Antibody Fv variants against Cx9C motif-containing protein 4

The starting design is an antibody Fv that sits on the helices and loops of mitochondrial Cx9C motif-containing protein 4 from Clavispora lusitaniae, mainly through its heavy chain. All structures and binding changes here are computed from predicted interfaces, not measured.

Target sequence: MSKPESCDENACKPFACAIQDCLIENGYNESKCTKAIDNLYKCCKQFYEENGPDAASVCCPKFNLLQLKLKQRSLGKIDAELIQSRK

Starting design: VH: EVQLVQSGAEVKKPGASVKVSCKASGYTISFDPTHWVRQAPGQGLEWIGGIFPFSGRAYYRRKFQGRVTMTADTSTSTVYMELSSLRSEDTAVYYCAREGDFFRGGLYYFAYWGQGTLVTVSS VL: DVQVTQSPSSLSASVGDRVTITCRSSQSLLESNGKNLLSWYLHKPGKAPQLLIYDASTRASGVPDRFSGSGSGTDFTLTISSLQPEDFATYYCLQNSNNPFTFGQGTKVEIK

Predicted structure:
Amino acid sequence: MSKPESCDENACKPFACAIQDCLIENGYNESKCTKAIDNLYKCCKQFYEENGPDAASVCCPKFNLLQLKLKQRSLGKIDAELIQSRK
Amino acid sequence: EVQLVQSGAEVKKPGASVKVSCKASGYTISFDPTHWVRQAPGQGLEWIGGIFPFSGRAYYRRKFQGRVTMTADTSTSTVYMELSSLRSEDTAVYYCAREGDFFRGGLYYFAYWGQGTLVTVSS
Amino acid sequence: DVQVTQSPSSLSASVGDRVTITCRSSQSLLESNGKNLLSWYLHKPGKAPQLLIYDASTRASGVPDRFSGSGSGTDFTLTISSLQPEDFATYYCLQNSNNPFTFGQGTKVEIK
Repeated sequence: MSKPESCDENACKPFACAIQDCLIENGYNESKCTKAIDNLYKCCKQFYEENGPDAASVCCPKFNLLQLKLKQRSLGKIDAELIQSRK
Repeated sequence: EVQLVQSGAEVKKPGASVKVSCKASGYTISFDPTHWVRQAPGQGLEWIGGIFPFSGRAYYRRKFQGRVTMTADTSTSTVYMELSSLRSEDTAVYYCAREGDFFRGGLYYFAYWGQGTLVTVSS
Repeated sequence: DVQVTQSPSSLSASVGDRVTITCRSSQSLLESNGKNLLSWYLHKPGKAPQLLIYDASTRASGVPDRFSGSGSGTDFTLTISSLQPEDFATYYCLQNSNNPFTFGQGTKVEIK
């Protein structure tokens, strides 16, 4: 089976749900949800490091967008050589 | 790219309930919330409420609180709105709309819309 | 609830005219990040609404550059620089604050 991993089956689902809860509780004010957003991006970083750049999760942005977000938020970057050597 | 396809028109009697579906085509249901908006004949657009599909949490405009329920089925990429205790003034076209991509800064505006579902409430 | 009021309620115009529609909010829509939580939609009978402008001034993908948005805080404007036949429609602004989201009353742009 090569279909994308669903959010329900992904380790990052709790972090995605935490953002949604935070947005509802804080009037869609993203600036009050920075920590929840960072936590999801950290989880998604690990997801791509473990599964490679062509993996997919509905809980995570696509690989290239995540890499941009990590840079913008100073959360590191996904090591392309580490990803290739992980197998 | 994202297309939202709604269920067909409904005719209901006062006091009944209606459940309208909104299915995202092409890819799994997005992280982003889905909203419902209606337009009664001769009226403007009216926001009803919205739902985050993974958490299942919903927010409703106060005037619909107690009569509306929104649910999501992530396995089928479908969101539902059920409106109960129907009255003639609930006759309207009901639209689902999805916010833009959260990860691209797309919150707070309705980027994608379903084709609309006419609900007619008459005796 | 945040109220938004559009003006005019309707207008008559000819192809090629410059059209201006205003939206006034009962509260500032300017967020601390510099964005204004206001969007503009076009709606034709029998069709779904279509997003034109978000964040007050950002044109949505595929929207012609004759559509522009401006304003900040409480006063916002949608401008159509040269009206085309397909632009005869009803236009709505939407404020996107926490529950409830509220639309303006709409502005119907009719052919003169």

Numbering is sequential along each chain. Heavy-chain F31, F52, S55, R57 and Y59 line the target helix around Q20 and I24. Heavy-chain F103 lies among target L40, Y41 and C59 to P61, while heavy-chain Y108 and light-chain F101 meet the target loop at Y28. Each step is compared with the baseline, the best design so far.

1. With heavy-chain Y108G and light-chain E31R, the Fv is predicted to be a far stronger binder than the starting design. Heavy-chain Y108 rests on target Y28 and hydrogen-bonds to the backbone of target Y28 and E30. Glycine gives this up, and heavy-chain E99 now packs against Y28 and hydrogen-bonds to it. The light-chain glutamate only grazes target N29, whereas arginine lies against it and hydrogen-bonds to the backbone of target G27. Removing the ring may let the loop settle differently, and arginine supplies donors that glutamate lacks, but neither mutation is tested alone. Both carry forward.

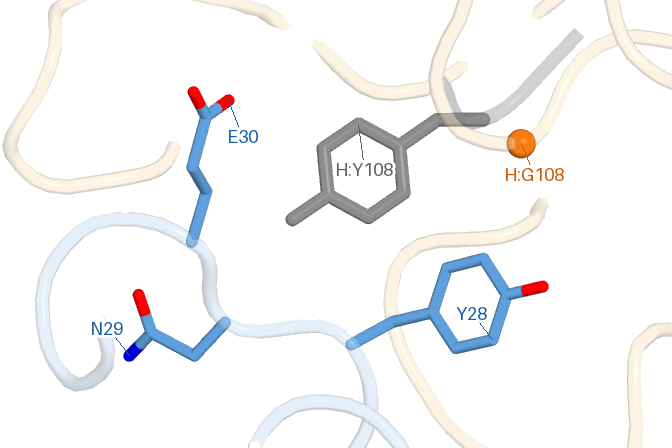
Heavy-chain Y108G beside target Y28, N29 and E30, with the old side chain in gray, the new residue in orange and the target residues in blue. In every panel, a dashed line is a polar contact in that particular model; the text goes by what most predictions agree on, which may be fewer bonds.

2. Once light-chain S97Y is added, binding is expected to increase over the baseline. Serine and tyrosine at this CDR-L3 position both make only marginal contact with target G27, and light-chain S32 loses a hydrogen bond to target S31. The contacts do not explain the gain. The mutation is kept.

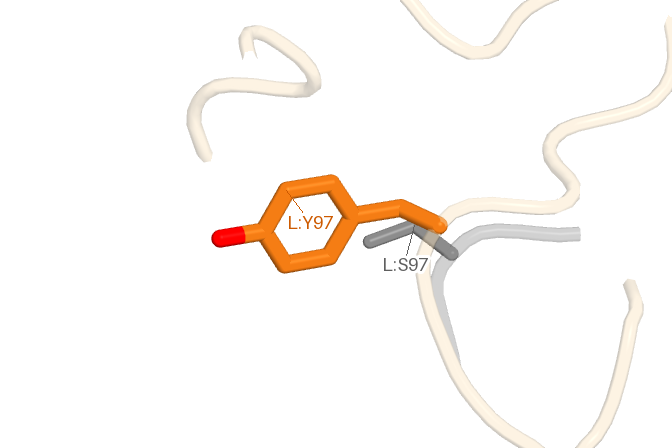
Light-chain S97Y, with no target residue near enough to be drawn.

3. Upon heavy-chain P33A, the complex is predicted to form about as readily as before. Either residue in this CDR-H1 position just brushes target Y28. Elsewhere, the light chain gains hydrogen bonds to target G27 and N29, while heavy-chain F52 and F54 lose some contacts, so the shifts may cancel. The baseline stays.

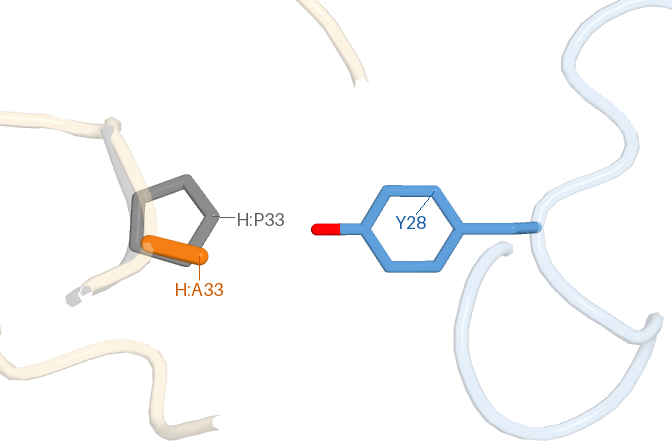
Heavy-chain P33A next to target Y28.

4. With heavy-chain P33A and F54L together, the Fv is predicted to bind slightly more tightly. In CDR-H2, phenylalanine contacts target C7, A16, Q20, V58 and C59. Leucine trades V58 for K13 and C17 and loses a backbone hydrogen bond to Q20, while the alanine stays peripheral. Since P33A alone is neutral, the gain probably comes from F54L or the pairing, perhaps because a smaller side chain fits more easily beside the helix. Both mutations join the baseline.

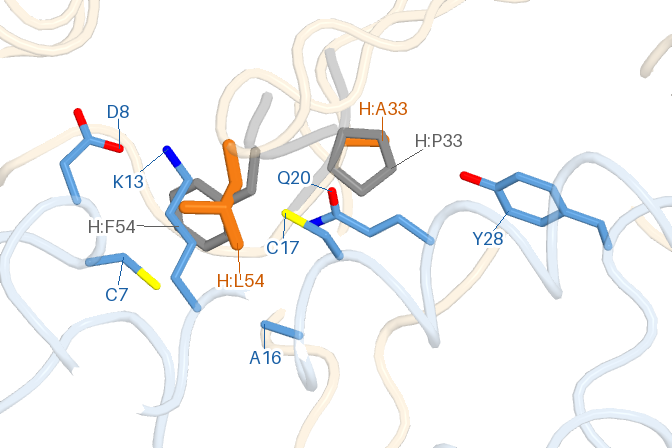
Heavy-chain F54L and P33A with target residues including C7, K13, C17, Q20 and Y28.

5. For heavy-chain L54T, predicted binding is essentially unchanged. Of leucine's broad patch on the target, threonine retains only C7, and heavy-chain Y27 picks up target M1. This suggests that leucine's extensive packing is not essential. The mutation is not kept.

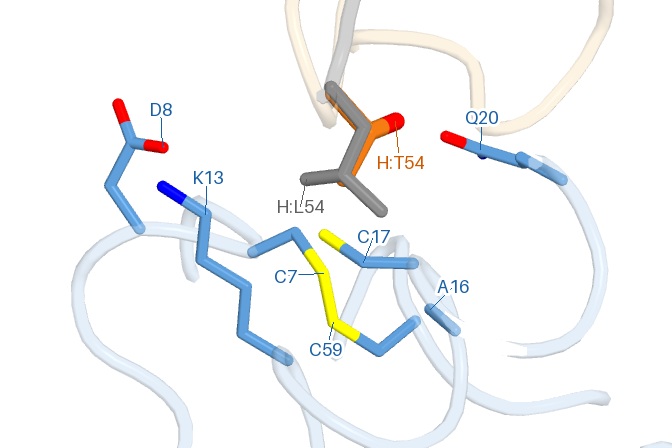
Heavy-chain L54T facing target C7, K13, A16, C17 and Q20.

6. Heavy-chain L54M leaves the modelled Fv no more or less sticky toward the target. Methionine, flexible and similarly hydrophobic, keeps target C7, C17, Q20 and C59 but lets go of K13 and A16. The position again looks tolerant, and leucine stays.

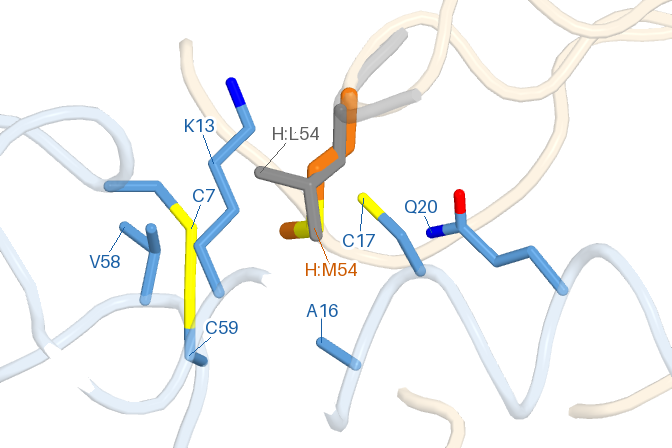
Heavy-chain L54M among target C7, C17, Q20 and C59.

7. The Fv with heavy-chain L54E and S55Q is predicted to be comparable to the baseline. Glutamate gives up leucine's packing and puts a negative charge near target D8. Glutamine exchanges serine's hydrogen bonds to target Q20 for bonds to D21 and the C17 backbone, and heavy-chain R57 forms a salt bridge with target E25. These polar contacts may offset any repulsion. Neither mutation is carried forward.

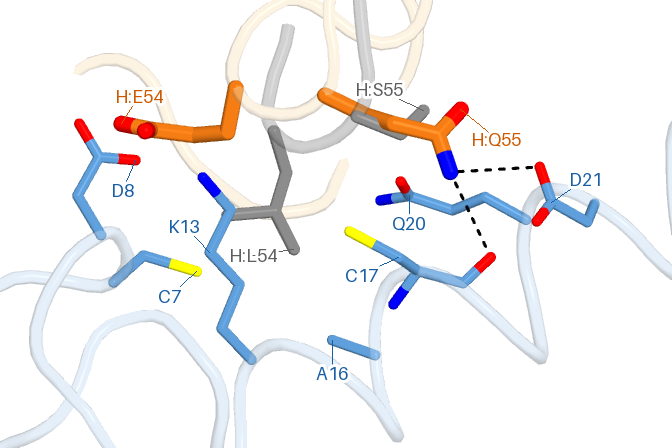
Heavy-chain L54E and S55Q near target D8, C17, Q20 and D21.

8. Once heavy-chain I29F and F52L are introduced, binding is expected to decrease. Position 29 hardly reaches target V58 with either side chain, and leucine at 52 meets the same target residues as phenylalanine: Q20, I24 and Y28. Nearby, however, heavy-chain F31 loses its packing on target A16 and I19. The pair may disturb how the loops sit on the helix, though the cost cannot be assigned to either mutation. Both are dropped.

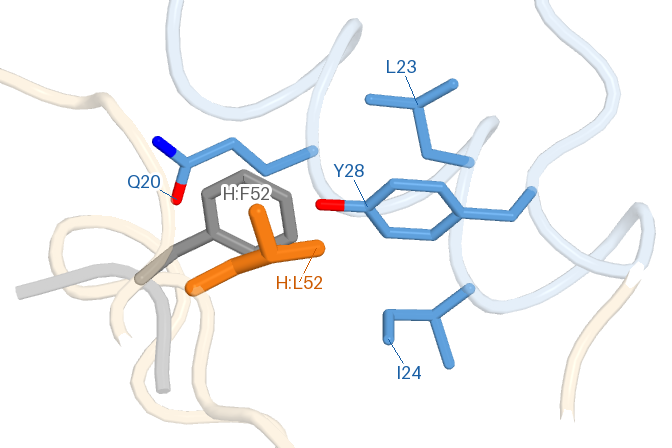
Heavy-chain F52L against target Q20, L23, I24 and Y28.

9. Upon light-chain N98G, the modelled complex forms about as readily as the baseline. Asparagine and glycine both only skim target G27, so this CDR-L3 side chain probably contributes little. Light-chain R31 loses its hydrogen bond to target N29 without evident net cost. The baseline is retained.

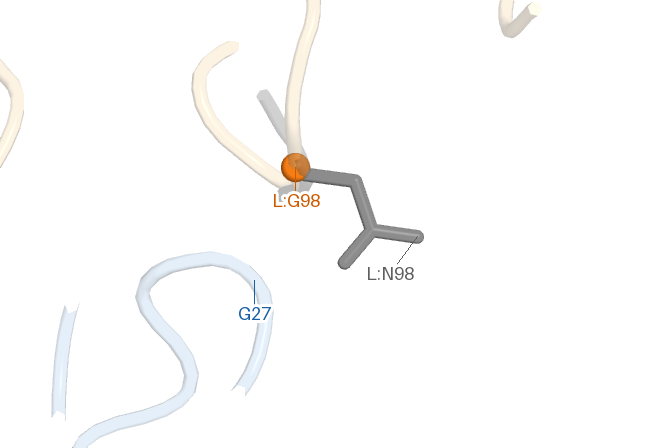
Light-chain N98G beside target G27.

10. With light-chain N99I, the Fv is predicted to hold the target slightly more tightly. Asparagine rests on target Y28 alone. Isoleucine covers both G27 and Y28, and its backbone hydrogen-bonds to the G27 backbone. A nonpolar side chain plausibly suits the flat glycine and tyrosine surface, though that would be a small effect. The mutation enters the baseline.

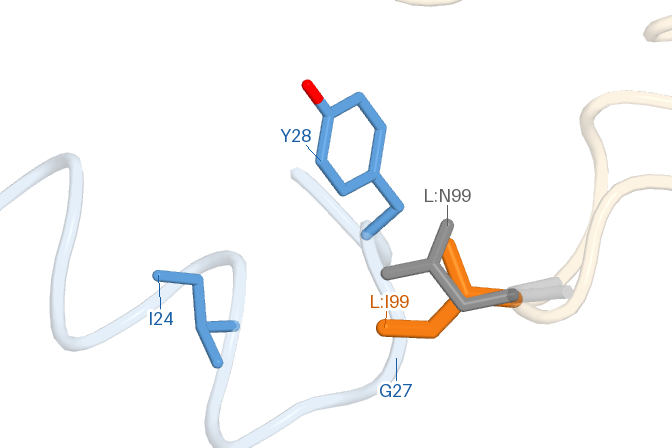
Light-chain N99I with target I24, G27 and Y28.

11. For heavy-chain L107W, predicted binding deteriorates. This CDR-H3 leucine touches target L23, Y28 and E30. Tryptophan keeps the last two and adds a hydrogen bond to E30, but loses L23. The bulky ring may be unable to sit where leucine does, and a hydrogen bond may be poor compensation for that hydrophobic contact. Leucine stays.

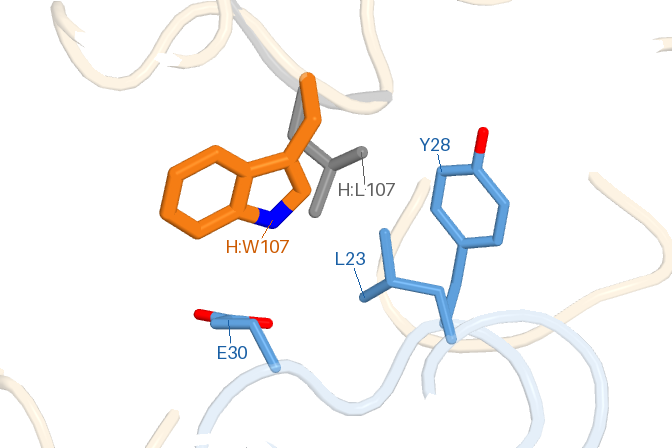
Heavy-chain L107W near target L23, Y28 and E30.

12. Heavy-chain F103I makes the modelled Fv far less sticky toward the target. The CDR-H3 phenylalanine nestles among target L40, Y41, C59, C60 and P61, with a backbone hydrogen bond to K69. Isoleucine reaches only Y41, P61 and L65 and loses that bond. Heavy-chain F31 also stops packing against target I19 and Q20. A shorter, branched side chain probably cannot fill this hydrophobic site, which seems to anchor the interface. The mutation is discarded.

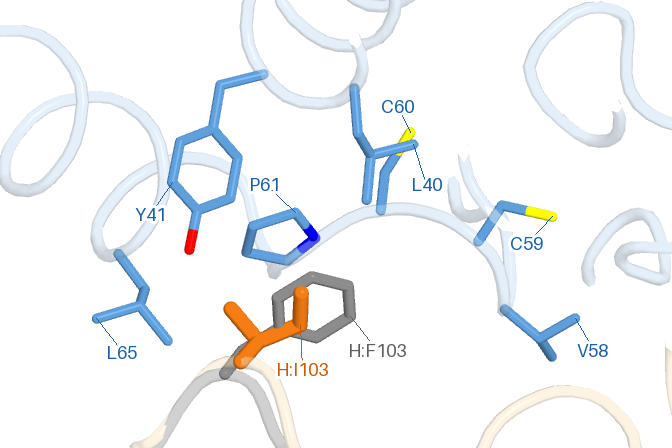
Heavy-chain F103I among target L40, Y41, C59, C60, P61 and L65.

13. The Fv with heavy-chain T28S is computed to bind comparably to the baseline. Threonine in CDR-H1 grazes target V58, and serine has no consistent contact, so there is probably little to lose with the methyl group. Heavy-chain F103 loses its backbone hydrogen bond to target K69, which suggests that this bond is dispensable. Threonine is retained.

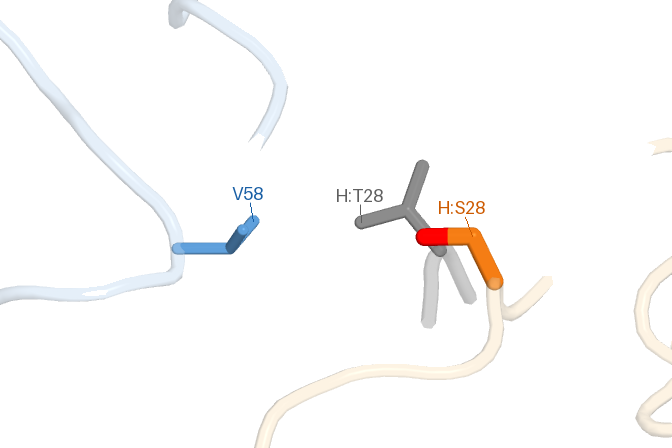
Heavy-chain T28S near target V58.

14. Once light-chain I99L is made, binding is expected to stay level. Leucine reproduces isoleucine's packing on target G27 and Y28 and the backbone hydrogen bond to G27. Where the side chain branches seems unimportant here, and the baseline is unchanged.

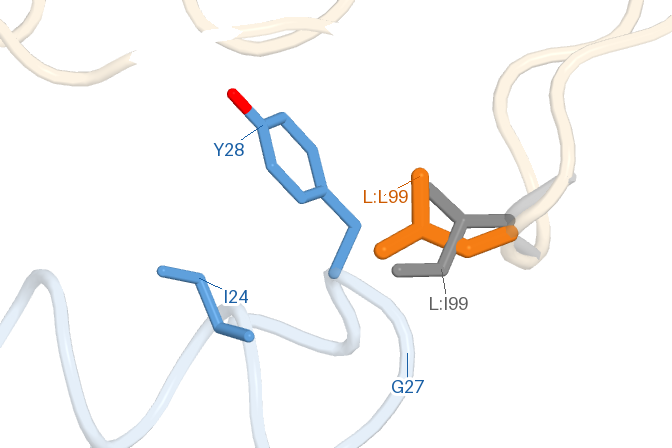
Light-chain I99L beside target I24, G27 and Y28.

15. Upon light-chain I99Q, the complex is predicted to form about as readily as the baseline. Glutamine keeps the packing on target Y28 but loses both contacts with G27. It therefore resembles the original asparagine in its contacts while matching isoleucine in outcome, so the G27 contacts alone do not explain the slight gain in step 10. Isoleucine stays.

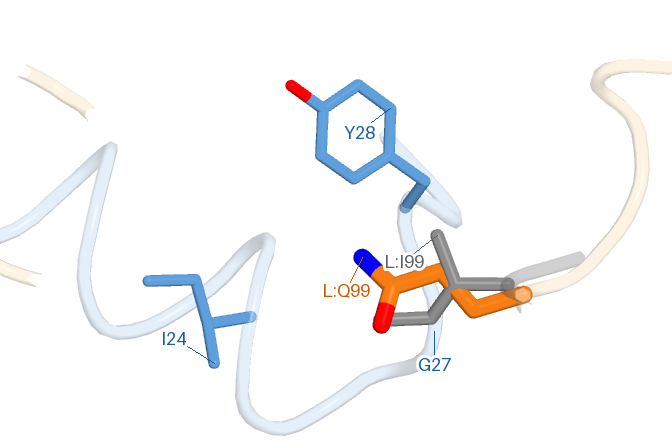
Light-chain I99Q facing target I24, G27 and Y28.

The best design overall is the baseline from step 10, carrying heavy-chain P33A, F54L and Y108G and light-chain E31R, S97Y and N99I. It is predicted to bind far better than the starting design, and its interface is modelled with confidence.

Final design: VH: EVQLVQSGAEVKKPGASVKVSCKASGYTISFDATHWVRQAPGQGLEWIGGIFPLSGRAYYRRKFQGRVTMTADTSTSTVYMELSSLRSEDTAVYYCAREGDFFRGGLGYFAYWGQGTLVTVSS VL: DVQVTQSPSSLSASVGDRVTITCRSSQSLLRSNGKNLLSWYLHKPGKAPQLLIYDASTRASGVPDRFSGSGSGTDFTLTISSLQPEDFATYYCLQNYNIPFTFGQGTKVEIK

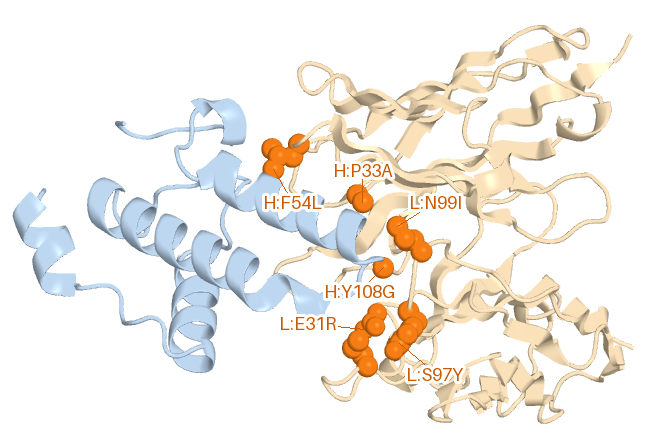
The whole final complex, with the target in pale blue, the Fv in pale orange and the side chains that differ from the start as orange spheres.

The predictions favor a binder that engages three parts of this target. The hydrophobic site around target L40, Y41 and C59 to P61 appears to want an aromatic ring, supplied by heavy-chain F103, with heavy-chain F102 alongside on target I19 and I37. The target helix around Q20 and I24 is covered by heavy-chain aromatics F31, F52 and Y59, while heavy-chain S55 hydrogen-bonds to target Q20 and heavy-chain R57 pairs with target D21. None of those helix-facing residues is tested alone.

At the target loop from G27 to N29, the favored arrangement pairs glycine at heavy-chain 108 with arginine at light-chain 31. Target Y28 then hydrogen-bonds to heavy-chain E99 and Y59 and lies against heavy-chain L107 and light-chain F101. Isoleucine, leucine and glutamine serve about equally at light-chain 99, tyrosine is preferred to serine at light-chain 97 for no visible reason, and heavy-chain 54 accepts several non-aromatic side chains. The predictions argue against tryptophan at heavy-chain 107, against combining heavy-chain I29F with F52L, and most strongly against exchanging the ring of heavy-chain F103 for isoleucine.